Researcher: The target is a NIPSNAP family protein from Pseudomonas, possibly just one domain of it, and the binder is an antibody Fv.

Target: MITCHVRYAIDPYQLPAFESYSRQWIGVVTRMGGQHHGYFLPAEGANNIAYCLFSFANLAEYERYRKESELDEECIRLVAEATQQRFILSYERTFLRPVLD

Starting design: VH: EVQLQESGAELMKPGASVKISCKATGYNILNRFMEWIKQRPGHSLEWIGEIAPRDIDTYYNEKVKGKVTFTADASSNTAYMQLSSLTSEDSAVYYCARSLRVFDYWGQGTTLTVSS VL: DIELTQSPATLSVTPGDSVSLSCRASQSIRKLLHWYQQKSHESPRLLIKYASDYVSGIPSRFSGSGSGTDFTLSINSVETEDFGVYFCQQSFKEPWTFGGGTKLDIK

Predicted structure:
């Protein structure tokens, strides 16, 4: 199993837009064969950093997810909204081996 | 309106090769996977494999490795499945289906009969 | 490969009855389970996607439920046009696989 960790730098004045984006993306990952572990938005401390974690069986399954998401109408709309509204300023992806039990 | 039109029924001899076409209308075949499915009389559906959008990568069920080849022609909006070295086990109805994980539109089926 | 086991193999009912068709997976496939209807000499038609999501153009009498390994297709008040074979299909892990089918017959 491989886990994708994403660290987001977000616009702190657009948290509701990022939260809506996050809820919808959980559903996307799930229906494309991934296991989503959630989004984690600012609560206390820094007001502009968020995280998410999701897993696939291997990198090949992650690659298939990427191909599907580029063509999926919901994903295209979500990415277009984020790009237009600029509530995600930057991000970094890290691929990790999970230890869950 | 999305439609998938397959080529007509084929009667073939053992050892021959056949190429089945699947013409799409109402969408661009480079925007979805195309799936190929086999159904022998009285049997369930068996996934043969798929051709990916854009990069046209192919993925085959291990059970048909070396038997089947998928291609696509973007200019005619048509996908193809070639079956080689035909045997009586290849006699079936063959479907194409459009997908992103879910097979939402299906061709009408192509009946292949392999007999001596 | 992920095996899907459908039961019963055949179900005989009178129009107006409500029925449930079972699909069991050999391992968890979460909600990545889809249902198709195939009438005699026709291609399959998508009925339900992702275990329970409705498909545009499909009558509301069709509904799906379940997750993990146990899934159900329900038909509330069967109509004469509903007779045929019903297949479940998983899209959790390649190769994609189908169940053996449940034939819905008129009693």
């Amino acid at each position: 199993m491989i886990t994708c960790h994403v660290r987001y730098a977000i616009d702190p004045y657009q948290l509701p837009a990022f939260e809506s984006y996050s809820r919808q993306w959980i559903g996307v990952v799930t229906r494309m064969g991934g296991q989503h572990h959630g989004y984690f938005l600012p609560a206390e401390g820094a007001n502009n950093i968020a995280y998410c974690l999701f897993s696939f069986a291997n990198l090949a399954e992650y690659e298939r997810y990427r191909k599907e998401s580029e063509l999926d109408e919901e994903c295209i709309r979500l990415v277009a909204e984020a790009t237009q509204q600029r509530f995600i300023l930057s991000y970094e992806r890290t691929f990790l081996r999970p230890v869950l039990d | 309106e999305v439609q998938l039109q397959e080529s007509g029924a084929e009667l073939m001899k053992p050892g021959a090769s056949v190429k089945i076409s699947c013409k799409a209308t109402g969408y661009n075949i480079l925007n979805r996977f195309m799936e190929w499915i086999k159904q022998r009389p009285g049997h369930s559906l068996e996934w043969i494999g798929e051709i990916a959008p854009r990069d046209i990568d192919t993925y085959y069920n291990e059970k048909v490795k070396g038997k089947v080849t998928f291609t696509a022609d973007a200019s005619s909006n048509t996908a193809y499945m070639q079956l080689s070295s035909l045997t009586s086990e290849d006699s079936a109805v063959y479907y194409c289906a459009r997908s992103l994980r879910v097979f939402d539109y299906w061709g009408q089926g192509t009946t292949l009969t392999v007999s001596s | 490969d992920i095996e899907l086991t459908q039961s019963p193999a055949t179900l005989s009912v009178t129009p107006g009855d409500s029925v449930s068709l079972s699909c069991r997976a050999s391992q968890s496939i979460r909600k990545l389970l889809h249902w198709y209807q195939q009438k005699s000499h026709e291609s399959p038609r998508l009925l339900i996607k992702y275990a329970s999501d409705y498909v545009s153009g499909i009558p509301s009498r069709f509904s799906g439920s379940g997750s993990g390994t146990d899934f159900t297709l329900s038909i509330n008040s069967v109509e004469t046009e509903d007779f045929g074979v019903y297949f479940c299909q998983q899209s959790f892990k390649e190769p994609w696989t189908f169940g053996g089918g449940t034939k819905l017959d008129i009693k």

Where is the site?

Modeller: It is a highly charged, mostly helical surface, running from Glu61 to Leu71 and taking in Thr30 to Gly34. All structures and outcomes here are computed predictions, not measurements. H: and L: mark the binder's heavy and light chains, each numbered sequentially, and target residues have no prefix.

Researcher: The first trial puts asparagine in place of H:Arg32 and phenylalanine in place of L:Tyr50. Does binding rise?

Modeller: No, it is predicted to fall. Phenylalanine still lies against Arg31, but asparagine gives up the salt bridge to Glu73. A new bridge from H:Glu35 to Arg64 apparently fails to compensate. The starting design remains the running best.

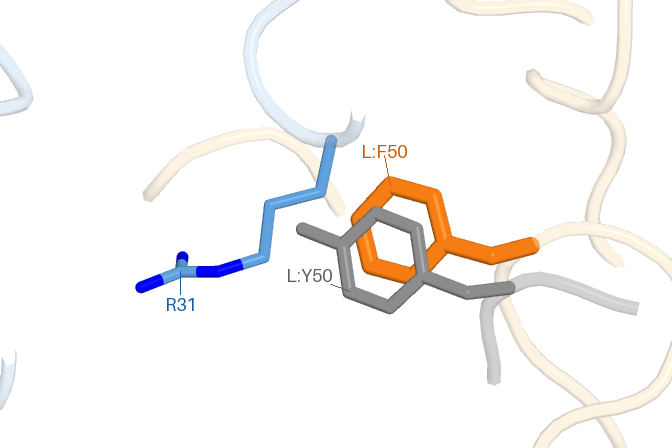
Phenylalanine in place of L:Tyr50 beside Arg31, with the old side chain gray, the new one orange and target residues blue. Here and below, any dashes link polar atoms that lie close in one sampled model; only those that persist from model to model count as bonds in the text.

Researcher: What is the net effect of histidine in place of H:Tyr59, with proline in place of both H:Arg101 and L:Phe92?

Modeller: A large predicted loss, with no reliable placement on the target. H:Tyr59 normally hydrogen-bonds to Lys67, while H:Arg101 pairs with Glu68 and hydrogen-bonds to the Met32 backbone. Proline can do neither of arginine's jobs, and it may also distort both loops.

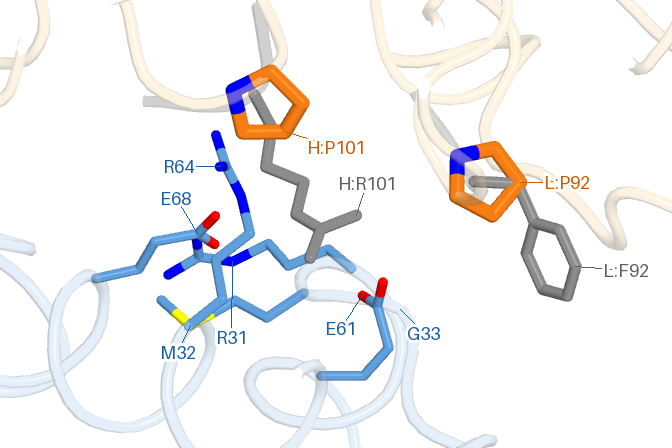
Proline in place of H:Arg101 and L:Phe92, laid onto the earlier design's pose near Met32, Gly33 and Glu68.

Researcher: How does complex formation respond to asparagine in place of H:Arg54, glutamate in place of H:Asp55 and arginine in place of L:Phe92?

Modeller: It is predicted to be strongly disfavoured, and the pose is uncertain. The original H:Arg54 and H:Asp55 form salt bridges with Glu70 and Lys67. Losing one charge and moving the other may spoil that match, though the arginine replacing L:Phe92, which only grazes Gly33, could contribute.

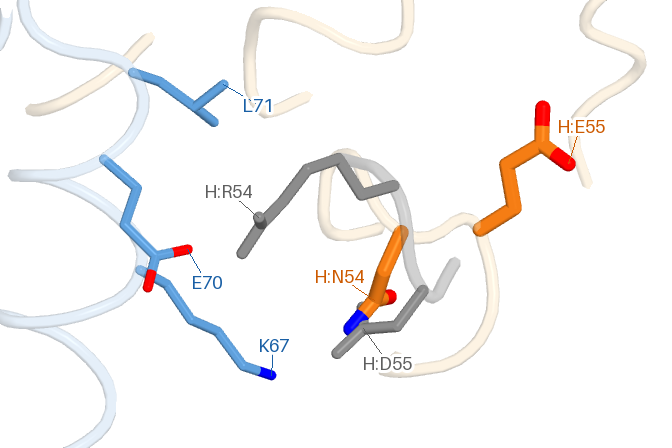
Asparagine in place of H:Arg54 and glutamate in place of H:Asp55, laid onto the earlier design's pose near Lys67, Glu70 and Leu71.

Researcher: Does binding rise with lysine in place of H:Arg32 and proline in place of H:Leu100?

Modeller: No, the prediction is a fall. Leucine spreads across Glu68, Leu71 and Asp72, whereas compact proline reaches only Glu68. Lysine keeps the charge yet hardly meets Glu73, and H:Asp55 loses its bridge to Lys67.

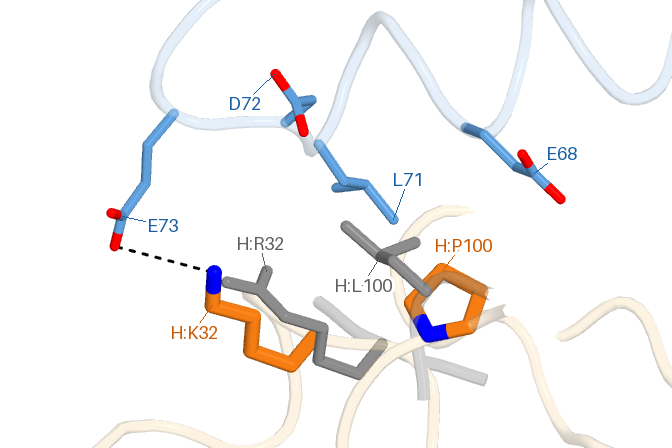
Proline in place of H:Leu100 and lysine in place of H:Arg32, with Glu68, Leu71, Asp72 and Glu73.

Researcher: What is the net effect of alanine in place of H:Phe33 and serine in place of L:Arg30?

Modeller: A large computed loss in binding. Alanine cannot replace the ring resting against Arg64, and L:Trp96 loses that contact too. Serine drops the hydrogen bonds to the Gly33 and Gly34 backbone. Either swap could be responsible.

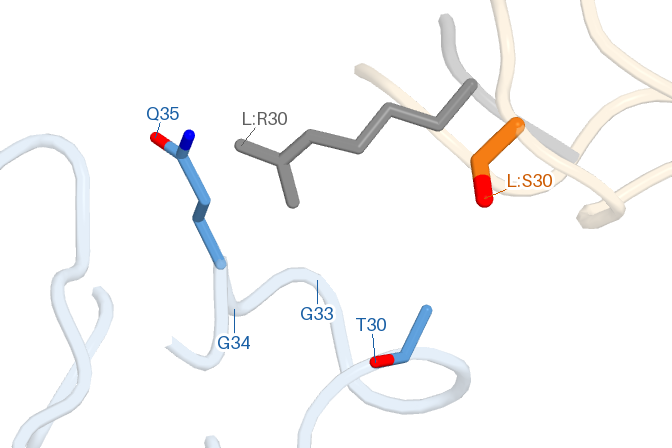
Serine in place of L:Arg30, near Thr30, Gly33, Gly34 and Gln35.

Researcher: What happens to complex formation with asparagine in place of L:Arg30 and leucine in place of L:Glu94?

Modeller: It is predicted to be favoured, making this the running best. Leucine trades a salt bridge with Arg64 for contact with Glu61, perhaps avoiding repulsion between glutamates. H:Glu35 now pairs with Arg64, and H:Phe33 reaches Glu68. Asparagine merely brushes Thr30, so the old backbone hydrogen bonds seem dispensable, which casts suspicion on the missing H:Phe33 ring in the previous trial.

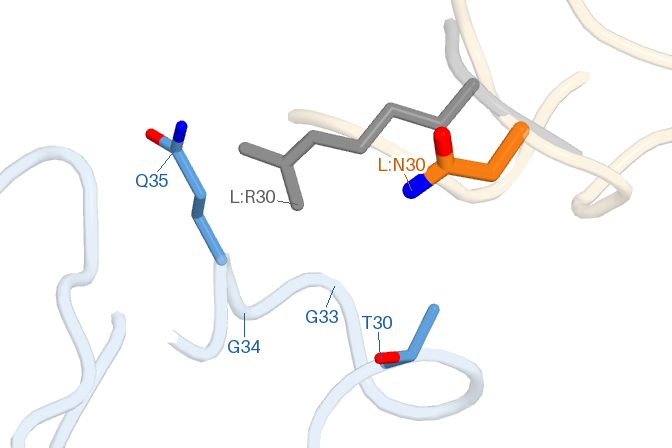
Asparagine in place of L:Arg30, near Thr30, Gly33, Gly34 and Gln35.

Researcher: From there, does binding rise with isoleucine in place of H:Leu100 and methionine in place of L:Tyr50?

Modeller: No, it is expected to fall. Methionine keeps Arg31 and adds Thr30, but isoleucine, which branches nearer the backbone, misses Asp72. H:Glu35 and L:Trp96 also lose Arg64, and L:Leu94 loses Glu61, suggesting a wider shift in fit.

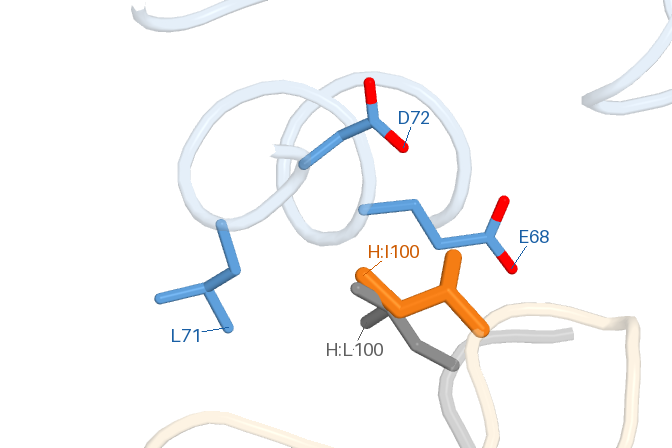
Isoleucine in place of H:Leu100, with Glu68, Leu71 and Asp72.

Researcher: What is the net effect of leucine in place of H:Asn31, isoleucine in place of H:Tyr59 and tyrosine in place of H:Arg101?

Modeller: A large predicted loss, without a dependable pose. H:Asn31 only skims Leu71, so the likelier costs are the hydroxyl that bonds to Lys67 and the positive charge that pairs with Glu68.

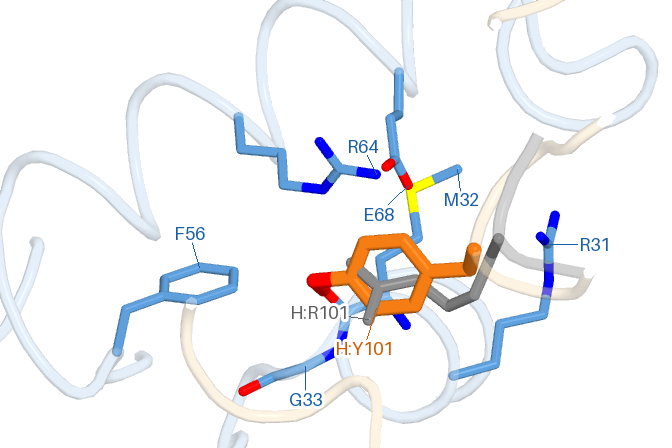
Tyrosine in place of H:Arg101, near Met32, Arg64 and Glu68.

Researcher: How does complex formation fare with tyrosine in place of H:Arg101 and aspartate in place of L:Leu32?

Modeller: It is predicted to be strongly disfavoured, again with no settled placement. The Glu68 partner is gone, and a carboxylate replaces the leucine lying against Arg31. Tyrosine is common to both of these setbacks, though it is never tried alone.

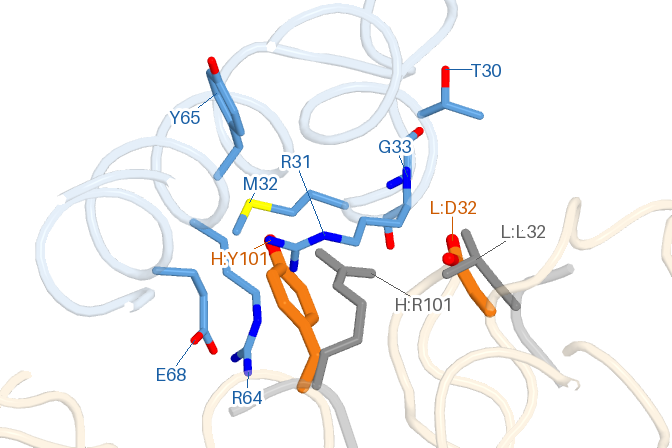
Tyrosine in place of H:Arg101 and aspartate in place of L:Leu32, near Arg31, Met32 and Glu68.

Researcher: Does binding rise with asparagine in place of H:Leu100 and tyrosine in place of L:Leu32?

Modeller: No, predicted binding falls sharply, and the pose is unresolved. Polar asparagine is probably a poor substitute for leucine against Leu71, while tyrosine may be too bulky beside Arg31.

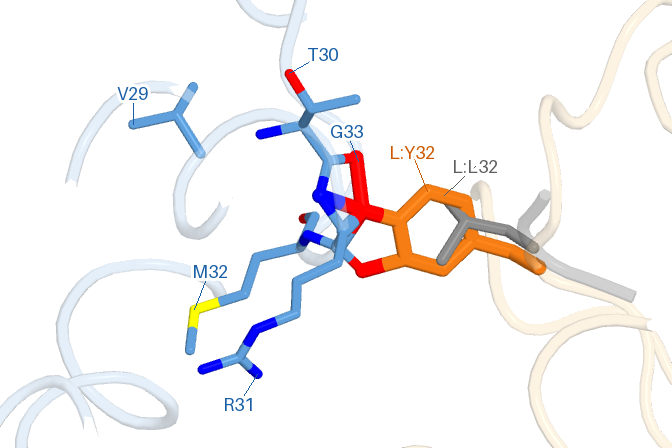
Tyrosine in place of L:Leu32, near Thr30, Arg31 and Met32.

Researcher: What is the net effect of glutamate in place of H:Tyr59, proline in place of H:Leu100 and glycine in place of L:Asn30?

Modeller: A predicted loss in binding. Despite its complementary charge, glutamate does not take over tyrosine's bond to Lys67. Proline again reaches only Glu68, glycine gives up the faint Thr30 contact, and the bridge from H:Glu35 to Arg64 disappears.

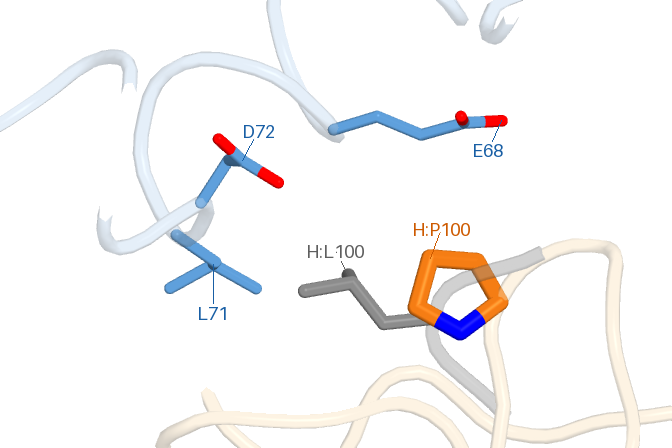
Proline in place of H:Leu100, with Glu68, Leu71 and Asp72.

Researcher: How does complex formation respond to leucine in place of H:Ile56 and glutamine in place of L:Lys93?

Modeller: It is predicted to be favoured, and both swaps join the running best. Neither isoleucine nor leucine holds onto the target, and glutamine only brushes Ala57 and Glu61, where lysine brushes Glu61. The contacts do not explain the gain.

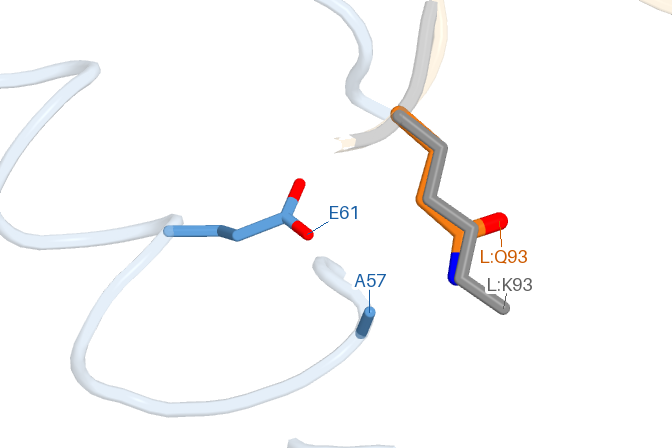
Glutamine in place of L:Lys93, with Ala57 and Glu61.

Researcher: Does binding rise with lysine in place of H:Arg101 and arginine in place of L:Leu94?

Modeller: No, it is predicted to stay about flat, so neither swap is kept. Lysine reproduces arginine's contacts with Met32 and Glu68. The new L:Arg94 bridges to Glu61 and bonds to the Ala60 backbone, but sits near the like-charged Arg64, while H:Tyr59 loses its bond to Lys67. Gains and costs may cancel.

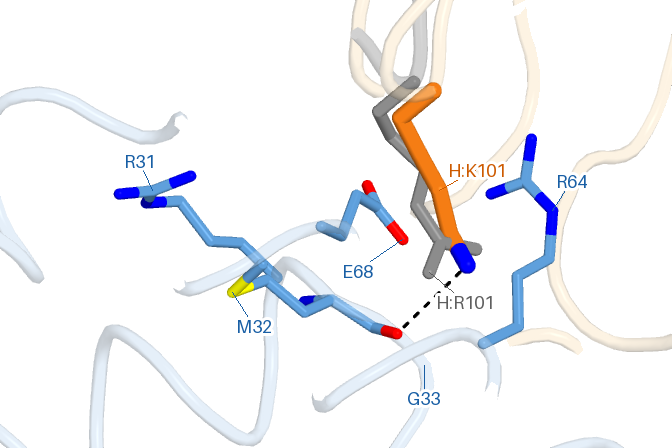
Lysine in place of H:Arg101, with Met32, Arg64 and Glu68.

Researcher: What is the net effect of asparagine in place of H:Asp57, histidine in place of H:Arg101 and valine in place of L:Tyr50?

Modeller: A large computed loss in binding. Valine still meets Arg31, and histidine hydrogen-bonds to Glu68 and the Arg31 backbone. However, the salt bridges to Lys67 and Glu68 at the swapped positions both vanish, suggesting that polarity is no substitute for charge here.

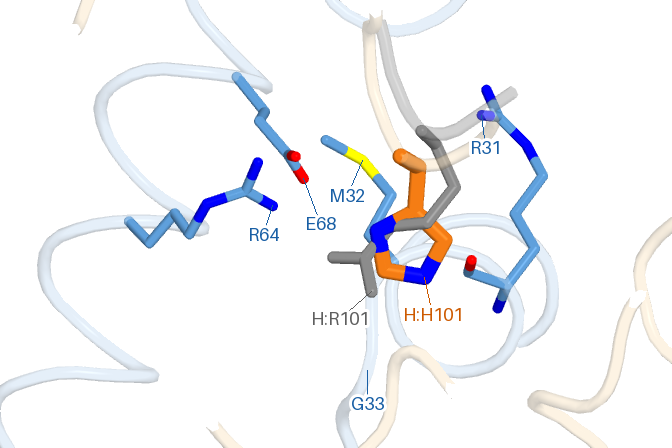
Histidine in place of H:Arg101, with Arg31, Met32 and Glu68.

Researcher: What happens to complex formation with serine in place of H:Asn31 and leucine in place of H:Ala52?

Modeller: It is predicted to be essentially unaffected, so the running best stands. Serine, like asparagine, only skims Leu71. Leucine settles against Lys67 and Leu71, where alanine scarcely reaches Lys67, and H:Arg54 regains its bridge to Glu70. Against that, H:Glu35 loses Arg64, H:Tyr59 loses Lys67 and H:Pro53 loses Leu71.

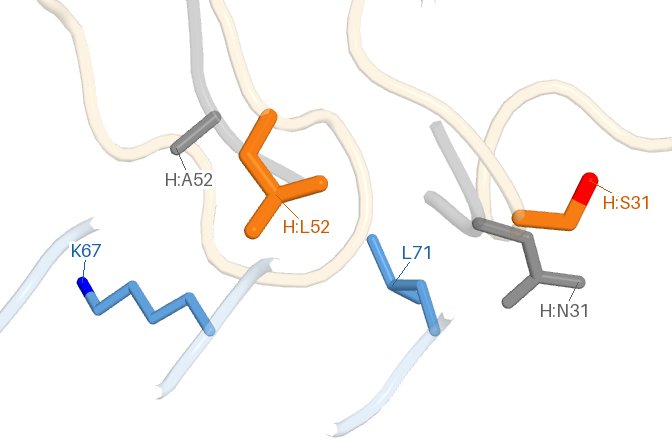
Leucine in place of H:Ala52 and serine in place of H:Asn31, with Lys67 and Leu71.

Researcher: Does binding rise with those same two swaps plus isoleucine in place of H:Phe103?

Modeller: Yes, it is predicted to rise, and all three enter the running best. H:Leu52 again covers Lys67 and Leu71, but now H:Glu35 and H:Tyr59 keep their bonds, and the H:Leu100 backbone hydrogen-bonds to Arg64. Comparison with the previous trial singles out isoleucine as the difference. Neither it nor phenylalanine makes lasting target contact, so it may act by reseating the third heavy-chain loop.

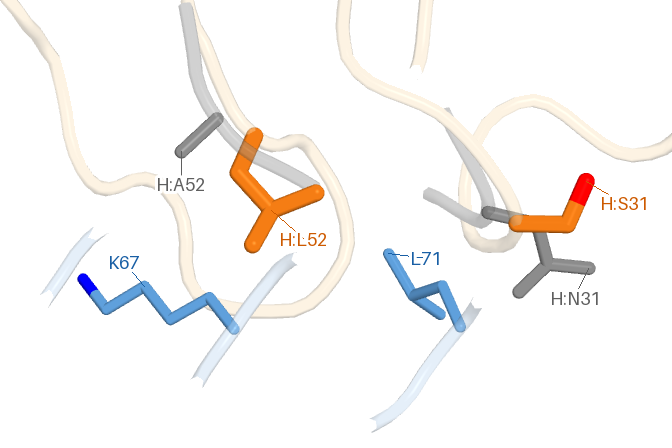
Leucine in place of H:Ala52 and serine in place of H:Asn31, with Lys67 and Leu71.

Researcher: What is the net effect of lysine in place of H:Ser31, arginine in place of H:Glu50 and glycine in place of H:Arg54?

Modeller: A predicted loss in binding, so these are dropped. Lysine still only grazes Leu71, and glycine abandons the Glu70 bridge. Reversing the charge of H:Glu50 removes its bridge to Arg64 and probably repels that residue, which also loses H:Glu35 and H:Phe33. A restored bridge from H:Arg32 to Glu73 seems insufficient.

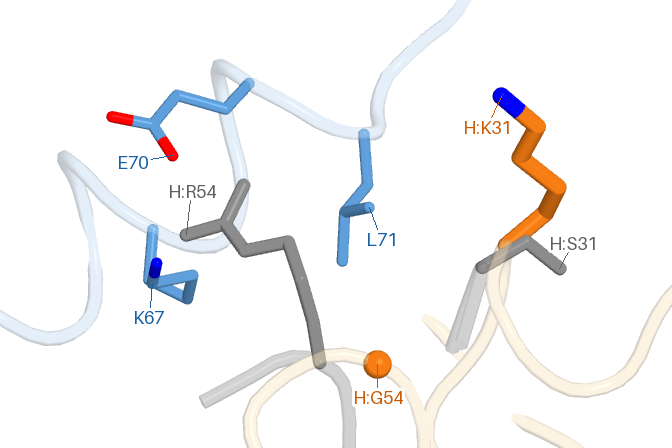
Glycine in place of H:Arg54 and lysine in place of H:Ser31, with Lys67, Glu70 and Leu71.

Researcher: Which design is best overall?

Modeller: The one carrying H:Ser31, H:Leu52, H:Leu56, H:Ile103, L:Asn30, L:Gln93 and L:Leu94. It is predicted to bind far better than the start, with a confidently modelled interface.

Final design: VH: EVQLQESGAELMKPGASVKISCKATGYNILSRFMEWIKQRPGHSLEWIGEILPRDLDTYYNEKVKGKVTFTADASSNTAYMQLSSLTSEDSAVYYCARSLRVIDYWGQGTTLTVSS VL: DIELTQSPATLSVTPGDSVSLSCRASQSINKLLHWYQQKSHESPRLLIKYASDYVSGIPSRFSGSGSGTDFTLSINSVETEDFGVYFCQQSFQLPWTFGGGTKLDIK

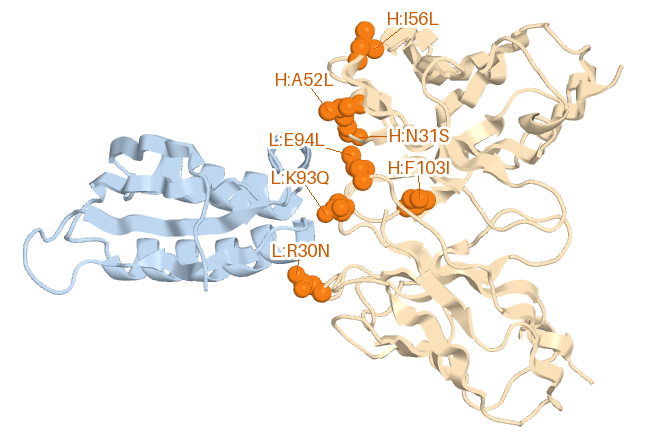
The whole final complex, with the target pale blue, the binder pale orange and side chains that differ from the start as orange spheres.

Researcher: What does this target want from a binder?

Modeller: The predictions favour matched charges supported by hydrophobic packing. Arg64 takes the acidic H:Glu35 and H:Glu50, with H:Phe33, L:Leu94 and L:Trp96 around it. Lys67 takes H:Asp55, H:Asp57 and the H:Tyr59 hydroxyl. Glu70 pairs with H:Arg54, and Glu68 with a long, positive side chain at H:101, where lysine makes the same contacts as arginine. Leu71 suits leucines at H:52 and H:100, and L:Tyr50 covers Arg31.

They disfavour designs that remove or reverse those charges, strip the H:Phe33 ring, or replace H:Leu100 or L:Leu32, although those swaps all come with others, so individual blame is an inference. They also favour looking just outside the interface, where isoleucine at H:103 helps alongside H:Ser31 and H:Leu52.